The starting design was an 81-residue minibinder that laid two helices against a DUF86 domain-containing protein from Nitrospirillum.

Target sequence: MMRRSVILRLGDLREILDGISGITAGTAYPEFAESWGLQRAVERSLEMVSAAVRQLPPDVKAAEPDIPWRQIAAMGQLLHPPDRRVATRVLWNSVLEHLPPLSDAIDRLIVREESR

Starting binder: SKAALRREIRQLIESLRHMSPSIADVEDAIRRARAGLPQPPGSNYDASDTEAELRDDLEGLVSFEGVIIGLLAEVIAALLA

Folding the sequences together gives this model.
């Protein structure tokens, strides 16, 4: 059903965000910038975040109006073609700017959807 | 290192080059939606995309372009320091 599907999708999104946090934990930017594998993992993970955000219903996103949902979705447009590379500094900035507030918002949304 | 900073500058400029076509595409989609015209076949946009949603997409892309420009300025300053 629609609400259960939203809860599952929010859970998937939280798992992706936790994964990004885990693989970037304790990493400084110079190390990230020299790690081909970490860059590829972050690229793929951010693309998955963007896709998941696009699939969330507008009323769910409206409950967290301070999250820049449109900017997060736009980032995926730039990452989607597999031969396109986004600057490593942009990838890193996206991680720092978006992941903590988005992770907190997803946790709140899960609680909200479970109590409905 | 200066070589790493120059590489980052090149990457940021390349990222900016991709922004212009993306912004132009959504601007055209907005003009068509406002005029009641169909979106072209193969477009990333279709009849379900309202003018309001397209303007939100444009705002997202412009905001991202601003972020990239700011990062470029920072890396240039670091190179010249």
């Amino acid at each position: 059903m629609m609400r259960r599907s939203v809860i599952l999708r929010l859970g998937d999104l939280r798992e992706i965000l936790d994964g990004i946090s885990g693989i970037t934990a304790g990493t400084a930017y110079p190390e990230f910038a020299e790690s081909w594998g970490l860059q590829r993992a972050v690229e793929r993970s951010l693309e998955m975040v963007s896709a998941a955000v696009r699939q969330l219903p507008p009323d769910v996103k409206a409950a967290e109006p301070d999250i820049p949902w449109r900017q997060i979705a736009a980032m995926g447009q730039l990452l989607h073609p597999p031969d396109r590379r986004v600057a490593t500094r942009v990838l890193w900035n996206s991680v720092l700017e978006h992941l903590p507030p988005l992770s907190d918002a997803i946790d709140r949304l899960i609680v909200r959807e479970e109590s409905r | 290192s200066k070589a790493a900073l120059r590489r980052e500058i090149r990457q940021l400029i390349e990222s900016l080059r991709h922004m212009s076509p993306s912004i132009a595409d959504v601007e055209d989609a907005i003009r068509r939606a406002r005029a009641g015209l169909p979106q072209p076949p193969g477009s990333n946009y279709d009849a379900s995309d309202t003018e309001a949603e397209l303007r939100d997409d444009l705002e997202g892309l412009v905001s991202f372009e601003g972020v990239i420009i700011g990062l470029l300025a920072e890396v240039i300053a670091a190179l010249l320091a």

The binder's first helix ran along the target loop containing Arg84 and Ala87, and also reached the target's Tyr29 and Arg89. Its second helix covered a nonpolar target patch formed by Ala74, Met75, Leu78 and Val90. All structures and outcomes here are computed predictions and may not reflect real binding. Each candidate was made from the best design so far, called the template.

## Candidate 1: G70A

Gly70, in the binder's second helix, had no steady contact with the target. Given G70A, predicted binding dropped sharply, and the model could not place the binder reliably. The contacts do not explain why.

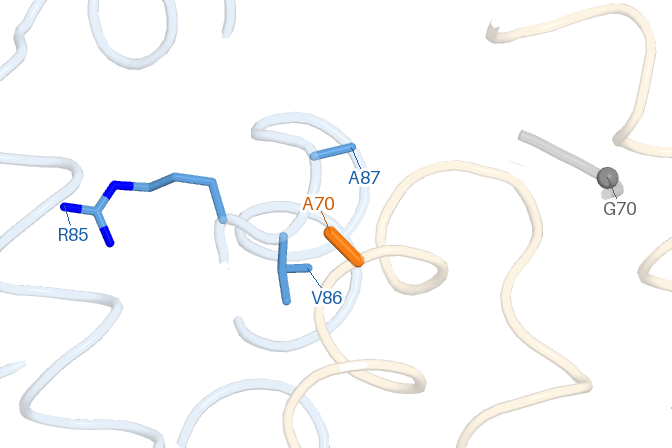
G70A near target Arg85, Val86 and Ala87, overlaid on the template's pose, with the old residue gray, the new one orange and target residues blue. Throughout, dashed lines are the polar contacts of just the one model drawn; the text follows the consensus of the predictions, so the two can differ.

## Candidate 2: S15D

Ser15, in the first helix, hydrogen-bonded to the backbone of target Ala87. S15D was predicted to make the binder far more potent, and this candidate became the template. Asp15 kept that bond, formed a salt bridge with target Arg84 and rested against target Leu78 and Val86. Binder His18 and Leu61 also gained contacts, though Gln11 lost a hydrogen bond. A negative charge probably suited this arginine-bearing loop.

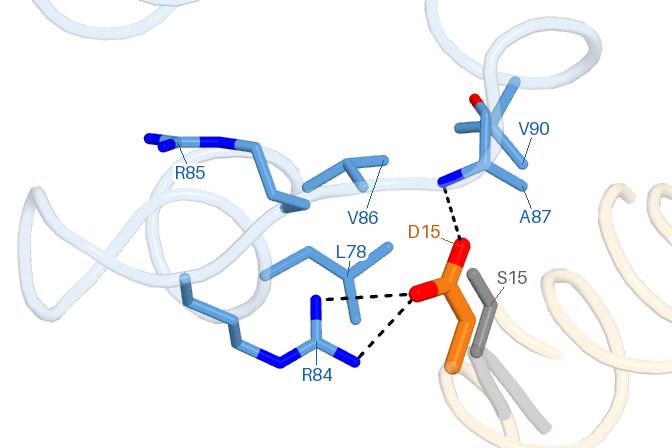
S15D with target Leu78, Arg84, Val86 and Ala87.

## Candidate 3: I68Y

The second helix's Ile68 only grazed target Leu78 and Val90. Changing it to tyrosine greatly worsened modelled binding. Tyr68 leaned on Val90, but binder Asp15 lost its salt bridge, and both it and His18 lost touch with target Leu78. The larger ring may have wedged the first helix away.

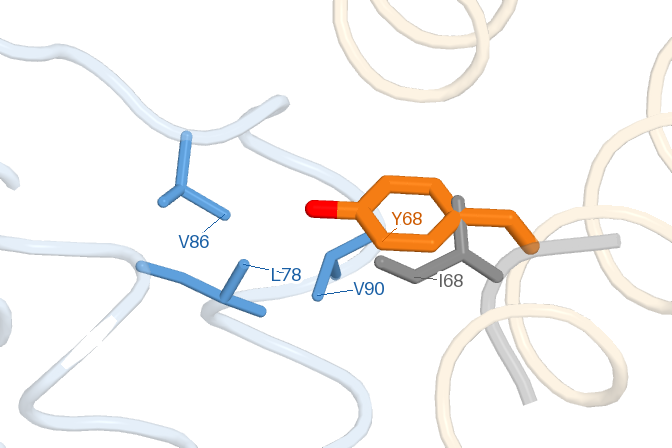
I68Y with target Leu78, Val86 and Val90.

## Candidate 4: E8F

Glu8, in the first helix, lay against target Tyr29, hydrogen-bonded to it and paired with target Arg89. For E8F, the predicted verdict was strongly unfavorable. No dependable binding arrangement emerged, plausibly because phenylalanine could replace neither the hydrogen bond nor the salt bridge.

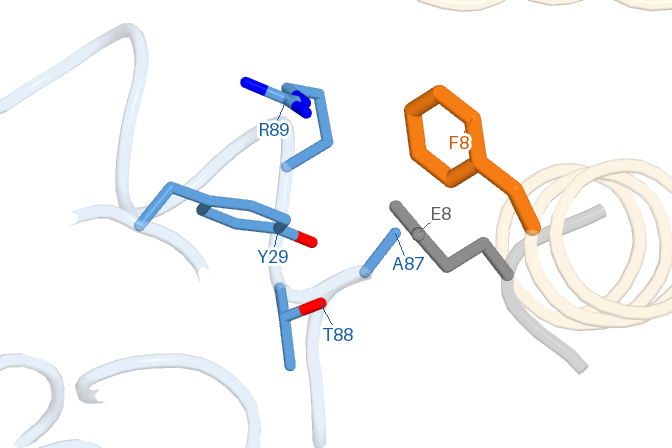
E8F with target Tyr29 and Arg89.

## Candidate 5: L12G

The first helix's Leu12 sat against target Ala87. With L12G, computed binding deteriorated badly versus the template, and the binder's position became uncertain. Glycine removes the side chain and loosens helices, and either effect could have been responsible.

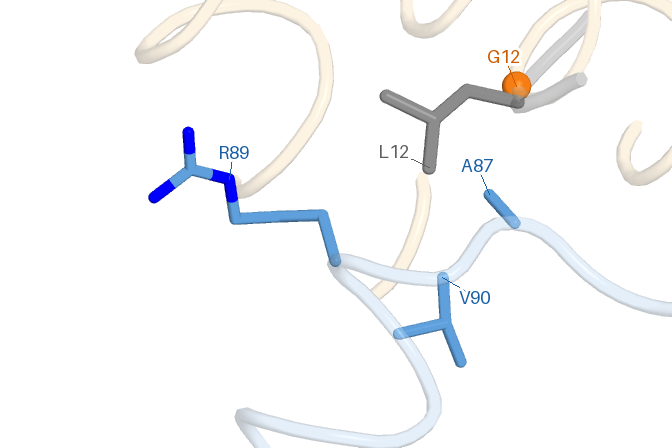
L12G with target Ala87, Arg89 and Val90.

## Candidate 6: H18N

His18, in the first helix, touched target Leu78 and Arg84, with hydrogen bonds to Arg84 and the backbone of target Gln77. Predicted binding fell steeply with H18N. Asn18 kept only the packing against Arg84, and binder Asp15 and Glu59 lost their salt bridges. The smaller amide probably could not span the site as the ring had.

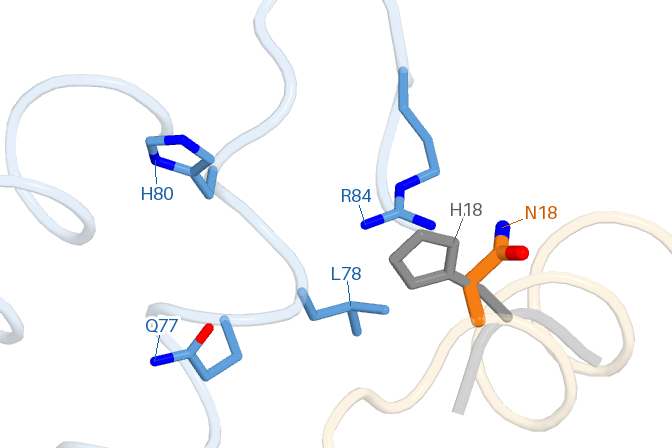
H18N with target Gln77, Leu78, His80 and Arg84.

## Candidate 7: F64Y

Phe64, in the second helix, nestled among target Gln71, Ala74, Met75, Leu78 and Val90. F64Y was expected to leave the binder less potent than the template. Tyr64 gained a hydrogen bond to target Ser94 but lost Ala74, while binder Asp15 and His18 parted from target Leu78. The new bond apparently did not repay the disturbed packing.

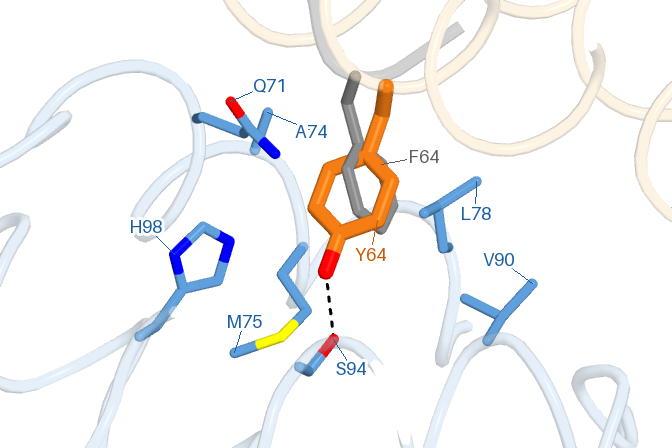
F64Y with target Gln71, Ala74, Met75, Leu78, Val90 and Ser94.

## Candidate 8: F64G

Next came glycine in place of Phe64, whose ring covered that same patch. This greatly worsened predicted binding and left no convincing docked structure. The patch likely needed a nonpolar side chain to cover it, and glycine may also have weakened the helix.

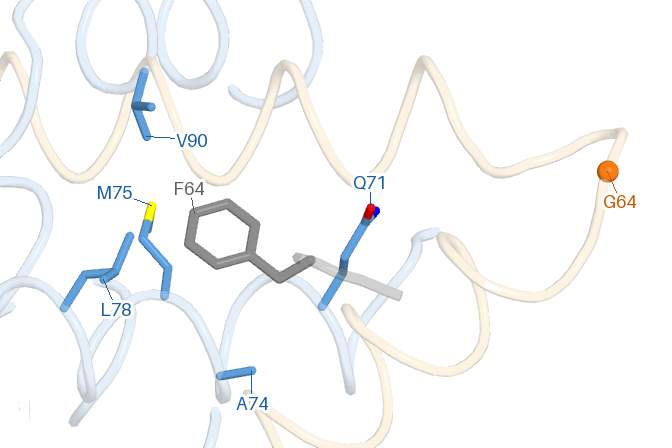
F64G overlaid on the template's pose, with target Gln71, Ala74, Met75, Leu78 and Val90.

## Candidate 9: L5E

Leu5, early in the first helix, just brushed target Arg89. The computed verdict on L5E was very unfavorable. Glu5 found no lasting partner despite the nearby arginine, and binder Glu8 stopped packing against target Tyr29. These small changes do not readily explain so large a loss.

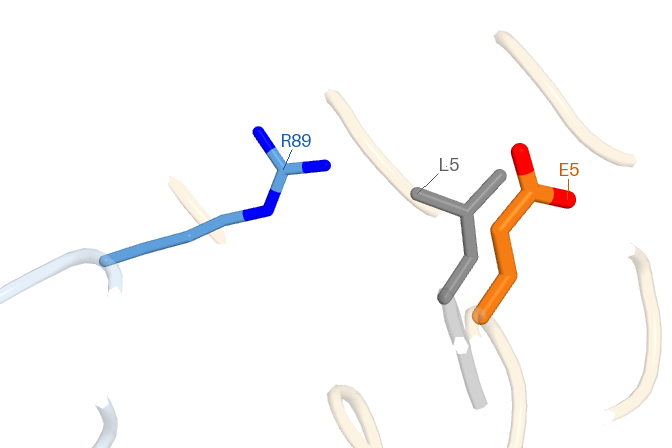
L5E with target Arg89.

## Candidate 10: L61F

The second helix's Leu61 rested on target Ala74 and Gln77. With L61F, modelled binding declined relative to the template. Phe61 kept both contacts, but binder Phe64 lost target Ala74 and binder His18 lost target Leu78, suggesting that the extra bulk unsettled the surrounding fit.

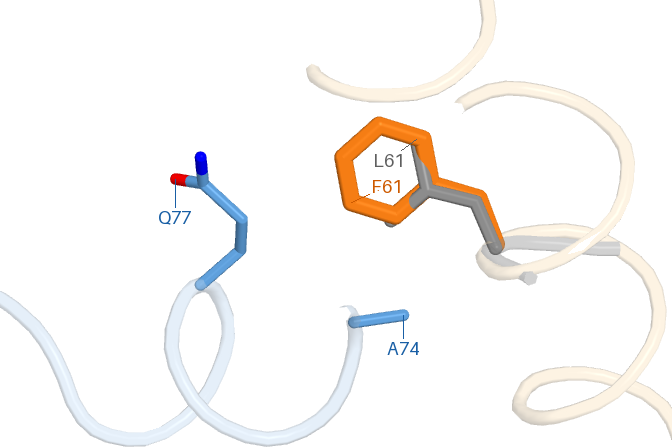
L61F with target Ala74 and Gln77.

## Candidate 11: L12P

Proline replaced binder Leu12, the neighbor of target Ala87. Predicted binding plunged, and the binder could not be positioned with confidence. Proline lacks the backbone hydrogen that helical bonding requires, so it probably distorted the first helix.

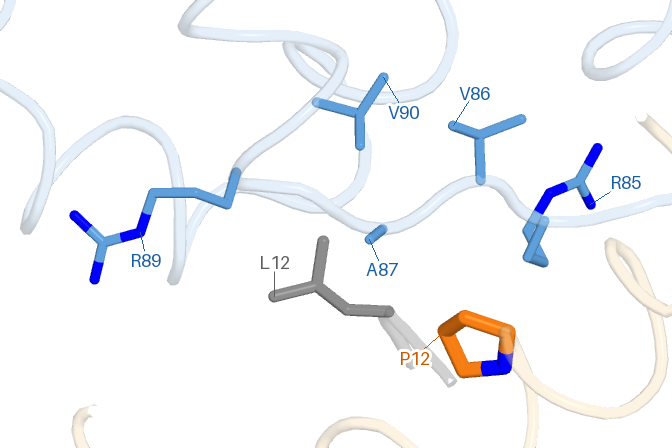
L12P overlaid on the template's pose, with target Ala87, Arg89 and Val90.

## Candidate 12: L12F

Here the same leucine beside target Ala87 became phenylalanine. L12F was predicted to render the binder much less potent. Phe12 additionally reached target Arg89 and Val90, yet binder Glu8, His18 and Leu71 each lost packing against the target. Taken with glycine and proline, this suggested a space sized for leucine on an intact helix.

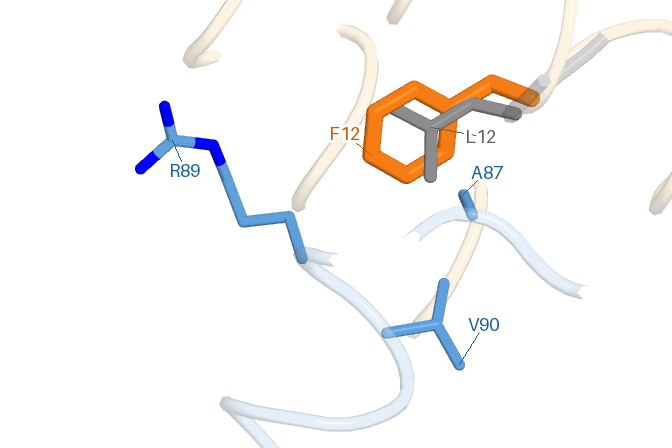
L12F with target Ala87, Arg89 and Val90.

## Candidate 13: D15N

Binder Asp15 paired with target Arg84 and also contacted target Leu78, Val86 and Ala87. Its neutral counterpart, asparagine, made computed binding much worse. Asn15 kept the latter contacts and added a hydrogen bond to the backbone of target Arg85, but the salt bridge vanished and binder His18 lost target Leu78. Since the two side chains have similar shapes, charge was the likely difference.

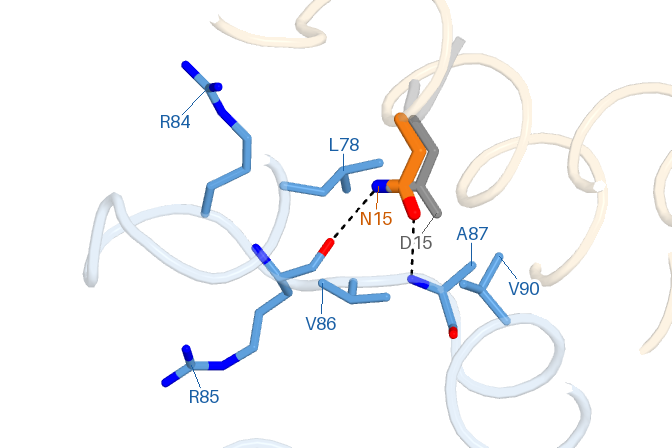
D15N with target Leu78, Arg84, Arg85, Val86 and Ala87.

## Candidate 14: Q11Y

Gln11, in the first helix, lay against target Ala87. For Q11Y, the binding prediction was heavily unfavorable. Tyr11 held the same contact, while binder His18 slipped off target Leu78. The contacts offer little explanation beyond that.

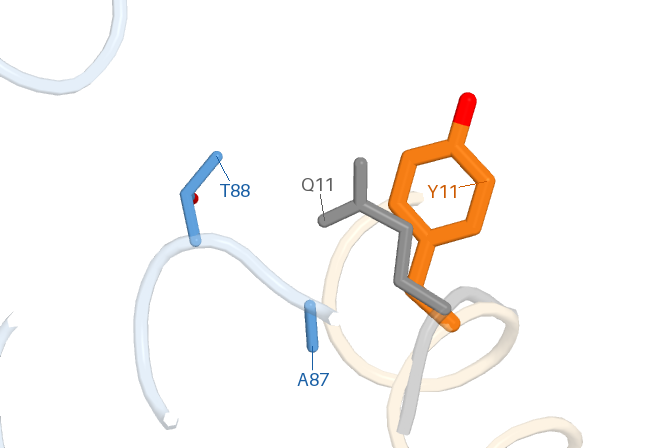
Q11Y with target Ala87 and Thr88.

## Candidate 15: F64L

Binder Phe64 spanned the patch from target Gln71 across to Val90. With F64L, predicted binding improved over the template, and the substitution was carried forward alongside S15D. Leu64 gave up Val90 but retained target Gln71, Ala74, Met75 and Leu78. A smaller, still nonpolar side chain may have fitted more comfortably than either aromatic ring, without leaving the gap that glycine would.

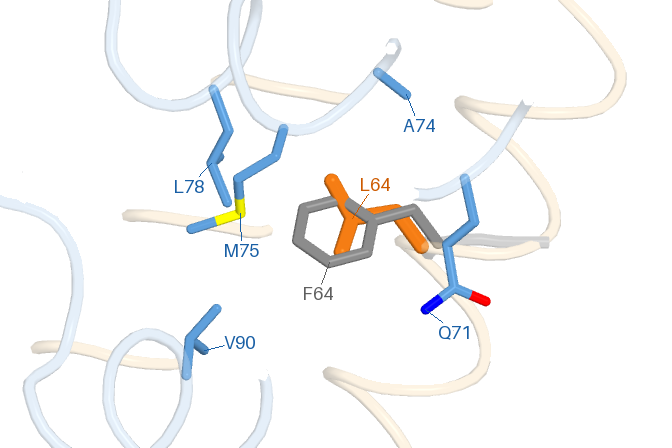
F64L with target Gln71, Ala74, Met75, Leu78 and Val90.

## Candidate 16: L61A

In the new template, binder Leu61 still touched target Ala74 and Gln77. Given L61A, modelled binding dropped sharply. Ala61 made no consistent contact and the binder shifted on the target. Alanine seemed too short where phenylalanine had seemed too bulky.

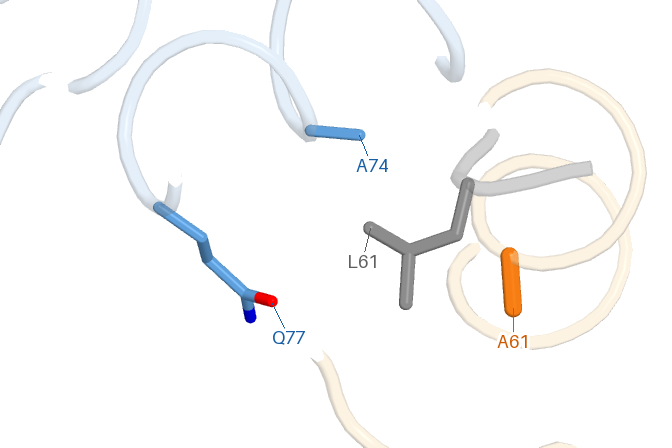
L61A with target Ala74 and Gln77.

## The final design and what the target wants

The best design was S15D+F64L, with a confidently modelled interface and far better predicted binding than the start.

Final binder: SKAALRREIRQLIEDLRHMSPSIADVEDAIRRARAGLPQPPGSNYDASDTEAELRDDLEGLVSLEGVIIGLLAEVIAALLA

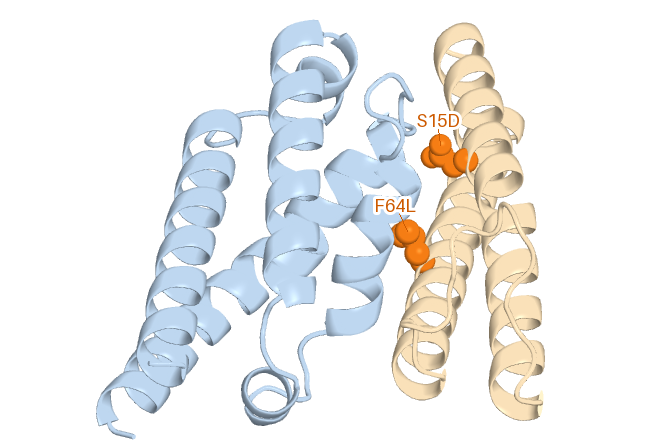
The final complex, with the target pale blue, the binder pale orange and the S15D+F64L side chains as orange spheres.

On the binder's first helix, the predictions favored specific polar partners: Glu8 for target Tyr29 and Arg89, a negatively charged Asp15 for target Arg84, and His18 between target Leu78 and Arg84. For nonpolar packing they favored medium-sized leucines, with binder Leu12 on target Ala87, and binder Leu61 and Leu64 along the target helix bearing Ala74.

They also favored keeping binder Leu5, Gln11, Ile68 and Gly70, though each faced only one alternative. They disfavored new aromatic bulk at the interface, cutting packing residues down to glycine or alanine, proline in the first helix, and removing the charge at binder position 8 or 15. A side chain that gained a contact often still lowered predicted binding when its neighbors lost theirs, especially around the target's Leu78.